# Mutating a minibinder against a Hyalangium acyl-CoA thioesterase

A lone tryptophan stands out among the valines and arginines of the binding site on this acyl-CoA thioesterase from Hyalangium. The structures here are computed, and every verdict on binding comes from calculation rather than experiment.

Target sequence: MPFSIRLPVTAQDLDELQHVSNVVYVRWIQDVAVAHSEAVGLSLEVYRQLGAVFVVRRHEVDYLRPALAGDEVEVETRVVAKSPVTATRQTFIRRVADGQVLVQAQTQWAYVSTSTGRPVRIPPEVTQRFTIEPV

Starting minibinder, 73 residues: RRRVEVPIPQPVPIEFEVVVRKDGRVEVAIAPADEEGAVIDFEGGDDAAAVALELLRLNRRRLLAAAGLPDDQ

A model of the two together, with the target as the first chain:
């Protein structure tokens, strides 16, 4: 099942044109991935104990329609591919009121050692927590 | 093309490669500093650069937190 969070657009999210800034969408995409990881039992403390953590290796994003003041958005993510050292997510940001897709992204996360900074094999206790879910 | 290097508090320095495609897509790649040439391209203007820097900042924050180090740049 895809994982999602709902967020109100706040004044801090808006640029001078009263549109949500592109940087904010990046933060939301990370927020939902972190929230999904926490929901399956993979907190920051778990990653700290493992000595490795997921970081963004590749991020591709399409800005289709702006989010605006007063919007509520649903940020939906799913894991669509895995490799021994990466997990790739597809994320959709939709306006709740009309269901319009505002932003879509693919984000490849690499599992990297906190001591070396190099990609390391994702252990089974981590990889098995995420089911590949086709879009 | 512009190169942006963001230092990471690691025993082996990591360089980030950010590529913004003409269609507005942003690619961020991680490479160890001992690899030949990490190239970061910005073709999407100031918005693309801001997104790339935020991704690098967020990566740094996650690495520091998972290593038990302060994030007080």
């Amino acid at each position: 099942m895809p994982f999602s969070i709902r967020l109100p657009v706040t004044a801090q999210d808006l640029d001078e044109l009263q549109h949500v800034s592109n940087v904010v969408y990046v933060r939301w995409i990370q927020d939902v991935a972190v929230a999904h990881s926490e929901a399956v039992g993979l907190s920051l403390e778990v990653y700290r104990q493992l000595g490795a953590v997921f970081v963004v290796r590749r991020h591709e994003v399409d800005y289709l329609r702006p989010a605006l003041a007063g919007d509520e958005v649903e940020v939906e993510t799913r894991v669509v591919a895995k490799s021994p050292v990466t997990a790739t997510r597809q994320t959709f940001i939709r306006r709740v009121a009309d269901g319009q897709v505002l932003v879509q992204a693919q984000t490849q996360w690499a599992y990297v050692s906190t001591s070396t900074g190099r990609p390391v094999r994702i252990p089974p206790e981590v990889t098995q927590r995420f089911t590949i879910e086709p879009v | 093309r512009r190169r942006v290097e963001v230092p990471i508090p690691q025993p082996v320095p990591i360089e980030f490669e950010v590529v913004v495609r003409k269609d507005g897509r942003v690619e961020v790649a991680i490479a160890p500093a001992d690899e030949e040439g990490a190239v970061i391209d910005f073709e999407g203007g100031d918005d693309a650069a801001a997104v790339a820097l935020e991704l690098l900042r967020l990566n740094r924050r996650r690495l520091l937190a998972a290593a038990g180090l302060p994030d007080d740049q």

The starting binder lays its helix across target Val23, Val26, Val53, Val55 and Val56, near that tryptophan, Trp109. Each trial mutates the baseline, the best binder so far.

## Trial 1: p.Ala65Val + p.Gly68Trp

Binder Ala65, in the helix, rests against target Leu44, and loop residue Gly68 grazes target Arg48. Predicted affinity is far lower, and no reliable binding mode emerges. Branched valine may suit the helix poorly, or the loop may need glycine's flexibility.

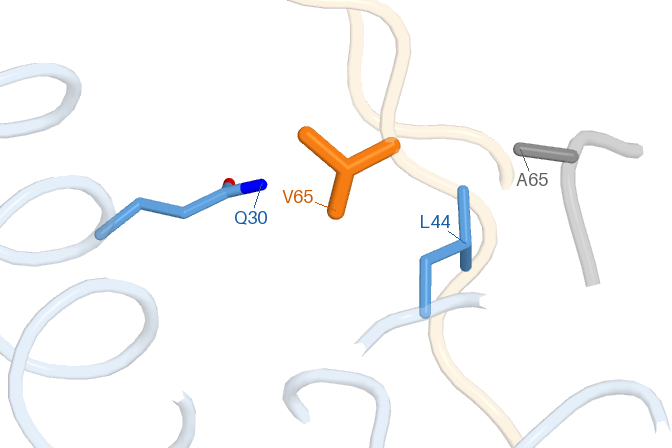
The p.Ala65Val mutation is overlaid near target Gln30 and Leu44, with the old side chain gray, the new one orange and target residues blue. These views use one predicted model apiece and draw its polar contacts as dashes; the text follows the consensus of the predictions, so the two can differ.

## Trial 2: p.Ala33Val + p.Leu63Phe

Strand residue Ala33 has no lasting target contact, while helical Leu63 touches target Val53 and Val55. Predicted binding is improved, and both mutations enter the baseline. The binder shifts, and its Val51 leaves target Val23. Phe63 now lies against target Val112, Thr114 and Gly117, a patch that plausibly suits a flat ring. Val33 stays off the interface, though an indirect contribution is possible.

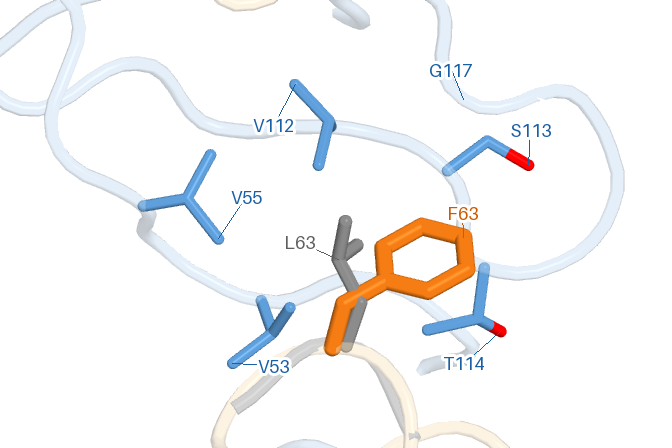
The p.Leu63Phe mutation is shown with target Val53, Val55, Val112, Thr114 and Gly117.

## Trial 3: p.Val28Glu + p.Val51Tyr

Strand residue Val28 lies outside the interface, and helical Val51 meets target Asn22 and Val26. The variant is predicted to bind far more weakly and cannot be placed with confidence. Tyrosine may be too large for the space valine fills, but its effect is not isolated.

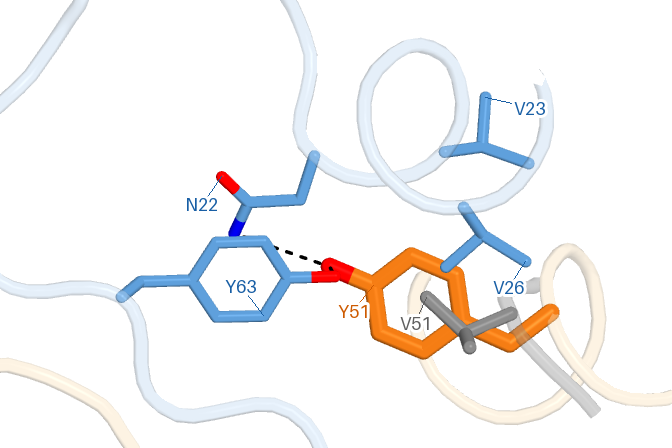
The p.Val51Tyr mutation is shown with target Asn22, Val23, Val26 and Tyr63.

## Trial 4: p.Leu58His + p.Ala67Leu

On the helix, Leu58 leans on target Arg27 and Gln30, and Ala67 on target Thr114. Predicted binding is sharply reduced, leaving no dependable pose. Histidine may replace leucine's nonpolar packing poorly, or position 67 may have little spare room.

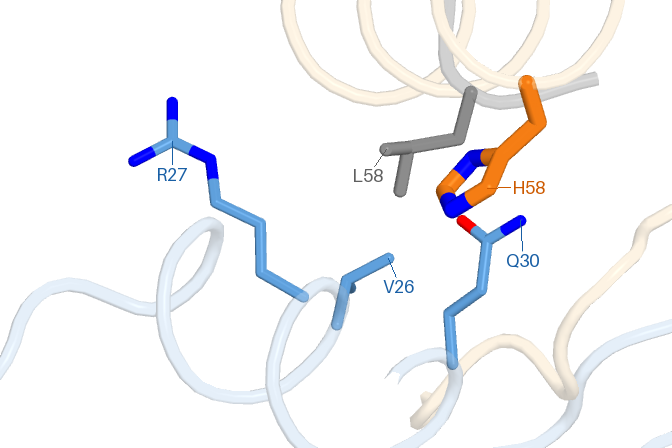
The p.Leu58His mutation is overlaid near target Val26, Arg27 and Gln30.

## Trial 5: p.Glu36Tyr + p.Ile40Val

Neither loop residue Glu36 nor strand residue Ile40 holds a target contact. Predicted binding is essentially unchanged, so the baseline stays. The pose moves, but both replacements remain off the interface, which probably explains the tolerance.

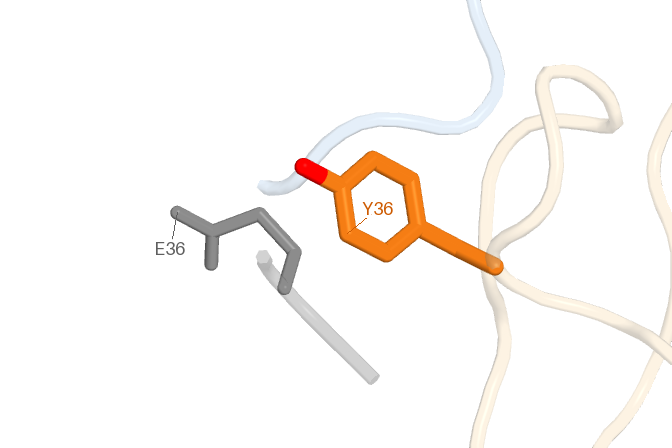
The p.Glu36Tyr mutation is shown with no target residue close enough to draw.

## Trial 6: p.Ile14Phe + p.Val28Glu

Ile14, on the binder's second strand, and Val28, on its third, both lack steady target contacts. Predicted affinity is far higher, and the pair is carried forward.

Phe14 only brushes target Val55 and Val56, and Glu28 stays clear, but the pose shifts. Binder Glu15 and Glu17 gain backbone hydrogen bonds to target Arg57, and Glu17 forms a salt bridge with target Arg58, while binder Val51 loses target Asn22. The gain probably comes from this strand pairing, though neither mutation can be credited alone. Glu28's presence here also points to Tyr51 as the likelier problem in trial 3.

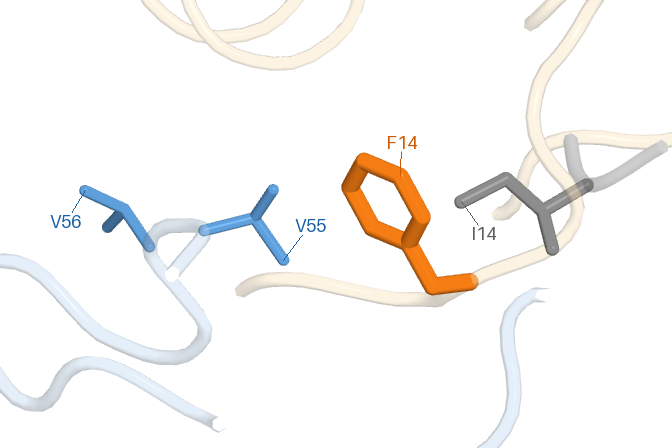
The p.Ile14Phe mutation is shown with target Val55 and Val56.

## Trial 7: p.Phe16Leu + p.Val19Pro

On the second strand, Phe16 lies against target Arg57, while Val19 pairs its backbone with target His59 and Val61 and touches Glu60. Predicted binding is greatly reduced, and the placement becomes uncertain. Proline has no backbone NH to donate, so it probably breaks the pairing. Losing the aromatic ring beside the arginine may also hurt.

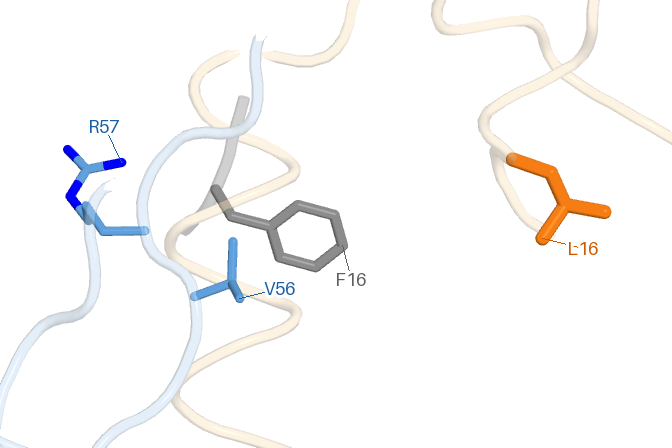
The p.Phe16Leu mutation is overlaid near target Val56 and Arg57.

## Trial 8: p.Glu17Ser + p.Leu58Gln

Binder Glu17 pairs with the backbone of target Arg57 and His59 and forms a salt bridge with Arg58. Binder Leu58 touches target Gln30. This variant is predicted to bind much more weakly.

Ser17 keeps the His59 pairing but offers Arg58 only a hydrogen bond, and neither it nor binder Glu15 retains a backbone bond to Arg57. Gln58 still touches Gln30 and adds a hydrogen bond to it. The new polar contacts apparently cannot make up for the lost charge pair and shorter strand pairing.

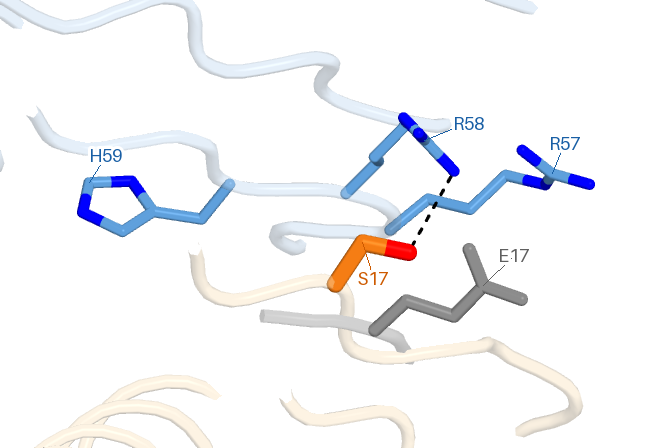
The p.Glu17Ser mutation is shown with target Arg57, Arg58 and His59.

## Trial 9: p.Phe14Tyr + p.Ala65Leu

Binder Phe14 skims target Val55 and Val56. Binder Ala65 touches target Leu44 and makes a backbone hydrogen bond with Arg48. Predicted affinity is about the same, and neither mutation is kept. Tyr14 meets target Pro119 instead, and Leu65 keeps Leu44 without the hydrogen bond. Both positions seem to have latitude, so bulk at 65 is an unlikely explanation for trial 1.

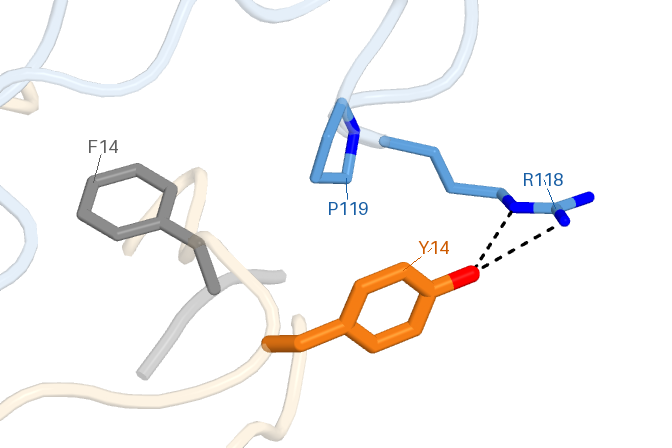
The p.Phe14Tyr mutation is shown with target Arg118 and Pro119.

## Trial 10: p.Ala50Glu + p.Ala67Trp

On the helix, Ala50 just reaches target Val23, and Ala67 sits against target Thr114. Predicted affinity is much lower. Glu50 now presses on Val23, and Trp67 stays on Thr114 and hydrogen-bonds to its backbone. These added contacts do not explain the loss, although a carboxylate beside a nonpolar valine could be costly.

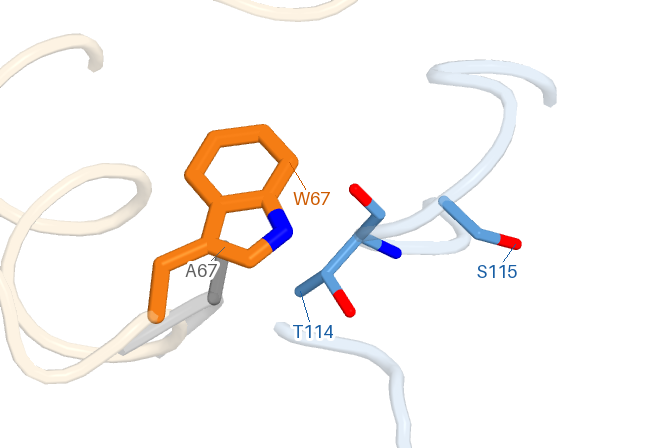
The p.Ala67Trp mutation is shown with target Thr114 and Ser115.

## Trial 11: p.Asn59Arg + p.Ala66Tyr

Helical Asn59 nestles against target Val55 and Val56 and hydrogen-bonds to the Val56 backbone. Binder Ala66 touches target Val53. Predicted binding is severely reduced, with no trustworthy pose. Arginine is probably too long to reproduce asparagine's bond, and tyrosine may crowd Val53.

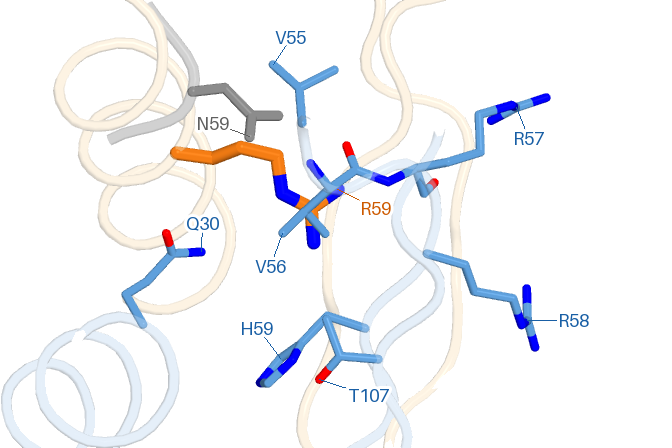
The p.Asn59Arg mutation is overlaid near target Gln30, Val55, Val56, Arg57 and His59.

## Trial 12: p.Arg21Ala + p.Ala50Lys

Strand residue Arg21 forms salt bridges with target Glu60 and Asp62 and pairs with the backbone of Val61 and Tyr63. Binder Ala50 lightly touches target Val23. The variant is predicted to bind far more weakly, and its position is unresolved. Alanine cannot complement the acidic patch, a likely cost, while Lys50 brings charge toward a nonpolar residue.

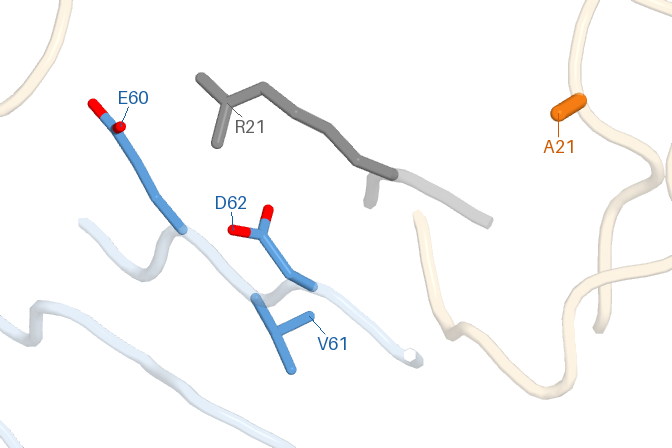
The p.Arg21Ala mutation is overlaid near target Glu60, Val61 and Asp62.

## Trial 13: p.Val19Met + p.Glu54Leu

Binder Val19 pairs with target His59 and Val61 and touches Glu60. Helical Glu54 contacts target Val23 and forms a salt bridge with Arg27. Predicted affinity is far lower, and no convincing complex forms. Leucine cannot keep that salt bridge, and methionine favors a strand less than valine does, so either could be responsible.

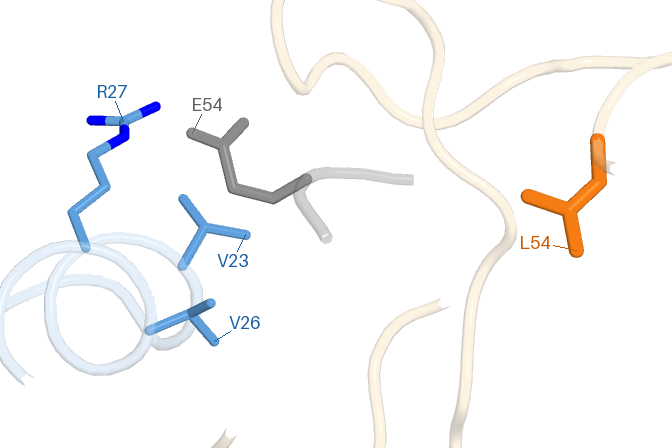
The p.Glu54Leu mutation is overlaid near target Val23, Val26 and Arg27.

## Trial 14: p.Phe16His + p.Val20Ile

Along the pairing strand, Phe16 contacts target Arg57, and Val20 contacts target Val61 and Tyr63. Although the mutations look modest, predicted binding is greatly reduced and the pose is unreliable. Histidine, like leucine earlier, may not match phenylalanine's broad face against arginine, or isoleucine may overfill position 20.

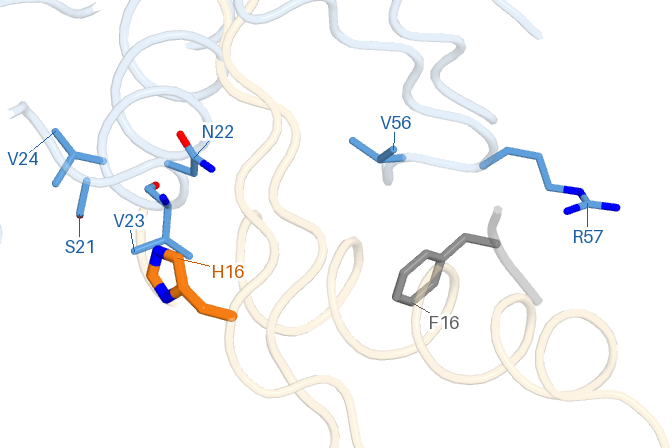
The p.Phe16His mutation is overlaid with target Asn22, Val23, Val56 and Arg57 among the residues drawn.

## Trial 15: p.Val18Thr + p.Ala66Tyr

Strand residue Val18 makes glancing contact with target His59, and helical Ala66 abuts target Val53. Predicted affinity is much lower, without a credible pose. Tyr66 is shared with trial 11, which suggests crowding, but threonine's polarity could also disturb the strand.

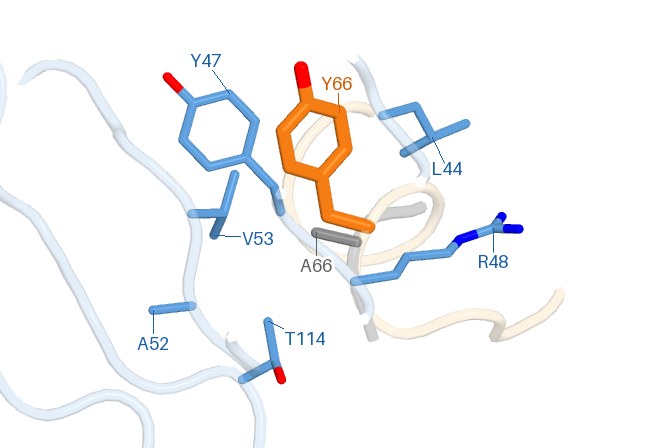
The p.Ala66Tyr mutation is shown with target Leu44, Tyr47, Arg48, Val53 and Thr114.

## Trial 16: p.Glu15Asp + p.Val20Asn

Binder Glu15 makes a backbone hydrogen bond with target Arg57, and binder Val20 rests on target Val61 and Tyr63. The variant is predicted to bind much more weakly. The pose shifts, Asp15 hardly reaches Arg57, and Asn20 loses steady contact. Both replacements are poorer strand formers, and asparagine is ill suited to nonpolar packing, so the pairing probably loosens.

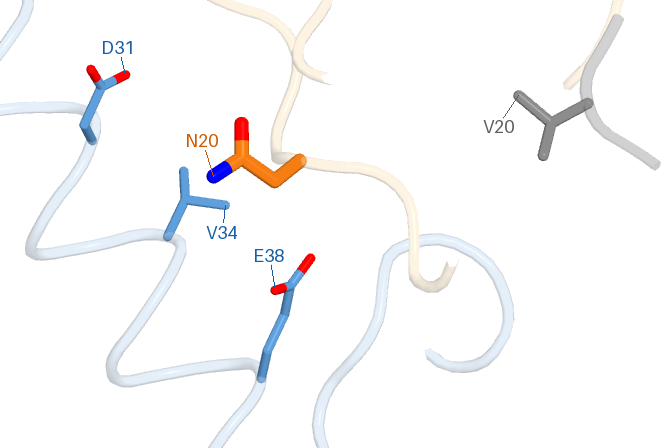
The p.Val20Asn mutation is shown with target Asp31, Val34 and Glu38.

## Trial 17: p.Ile30Thr + p.Pro32His

Ile30 and Pro32, on the binder's third strand, have no persistent target contacts. Predicted binding is improved, and both mutations are kept. Neither new residue engages the target, so contacts offer no explanation. Removing proline from a strand might help the binder's own fold.

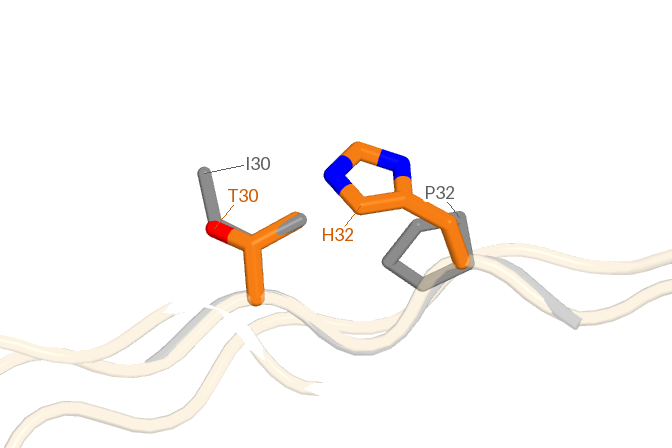
The p.Ile30Thr + p.Pro32His mutations are shown with no target residue close enough to draw.

## The resulting design

The best design carries p.Ile14Phe + p.Val28Glu + p.Ile30Thr + p.Pro32His + p.Ala33Val + p.Leu63Phe. Its predicted affinity is far higher than the starting binder's, and its interface is modelled with confidence.

Final sequence: RRRVEVPIPQPVPFEFEVVVRKDGRVEEATAHVDEEGAVIDFEGGDDAAAVALELLRLNRRRFLAAAGLPDDQ

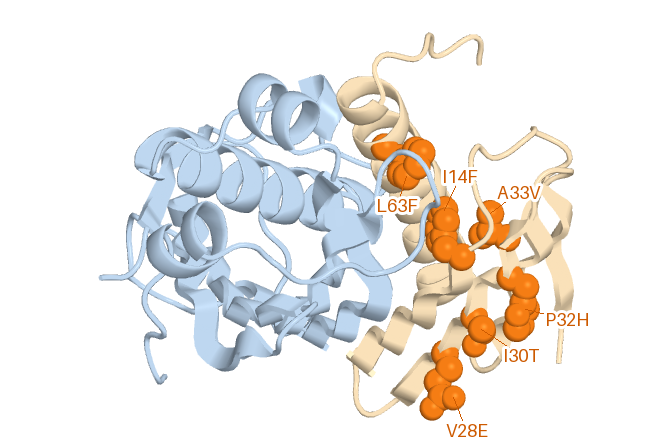
The final complex shows the target in pale blue, the binder in pale orange and the mutated side chains as orange spheres.

## What this target wants

The predictions favor a binder strand paired with the target backbone from Arg57 to Tyr63. On that strand they favor Phe16 against target Arg57, acidic Glu17 facing Arg58, basic Arg21 facing Glu60 and Asp62, and strand-forming valines at 19 and 20.

On the binder helix, they favor nonpolar Val51 and Leu55 against target Val26, Glu54 opposite Arg27, and Leu58 beside Gln30. Short, polar Asn59 bonds to the target's Val56 backbone, while binder Arg62 bonds to the Phe54 backbone and rests on Trp109. Aromatic Phe63 suits the patch at target Val112, Thr114 and Gly117.

The predictions disfavor proline in the pairing strand, loss of the salt bridges, charge at binder position 50, and bulk at 51, 66 or 67. Because mutations come in pairs, these single-position preferences remain inferences.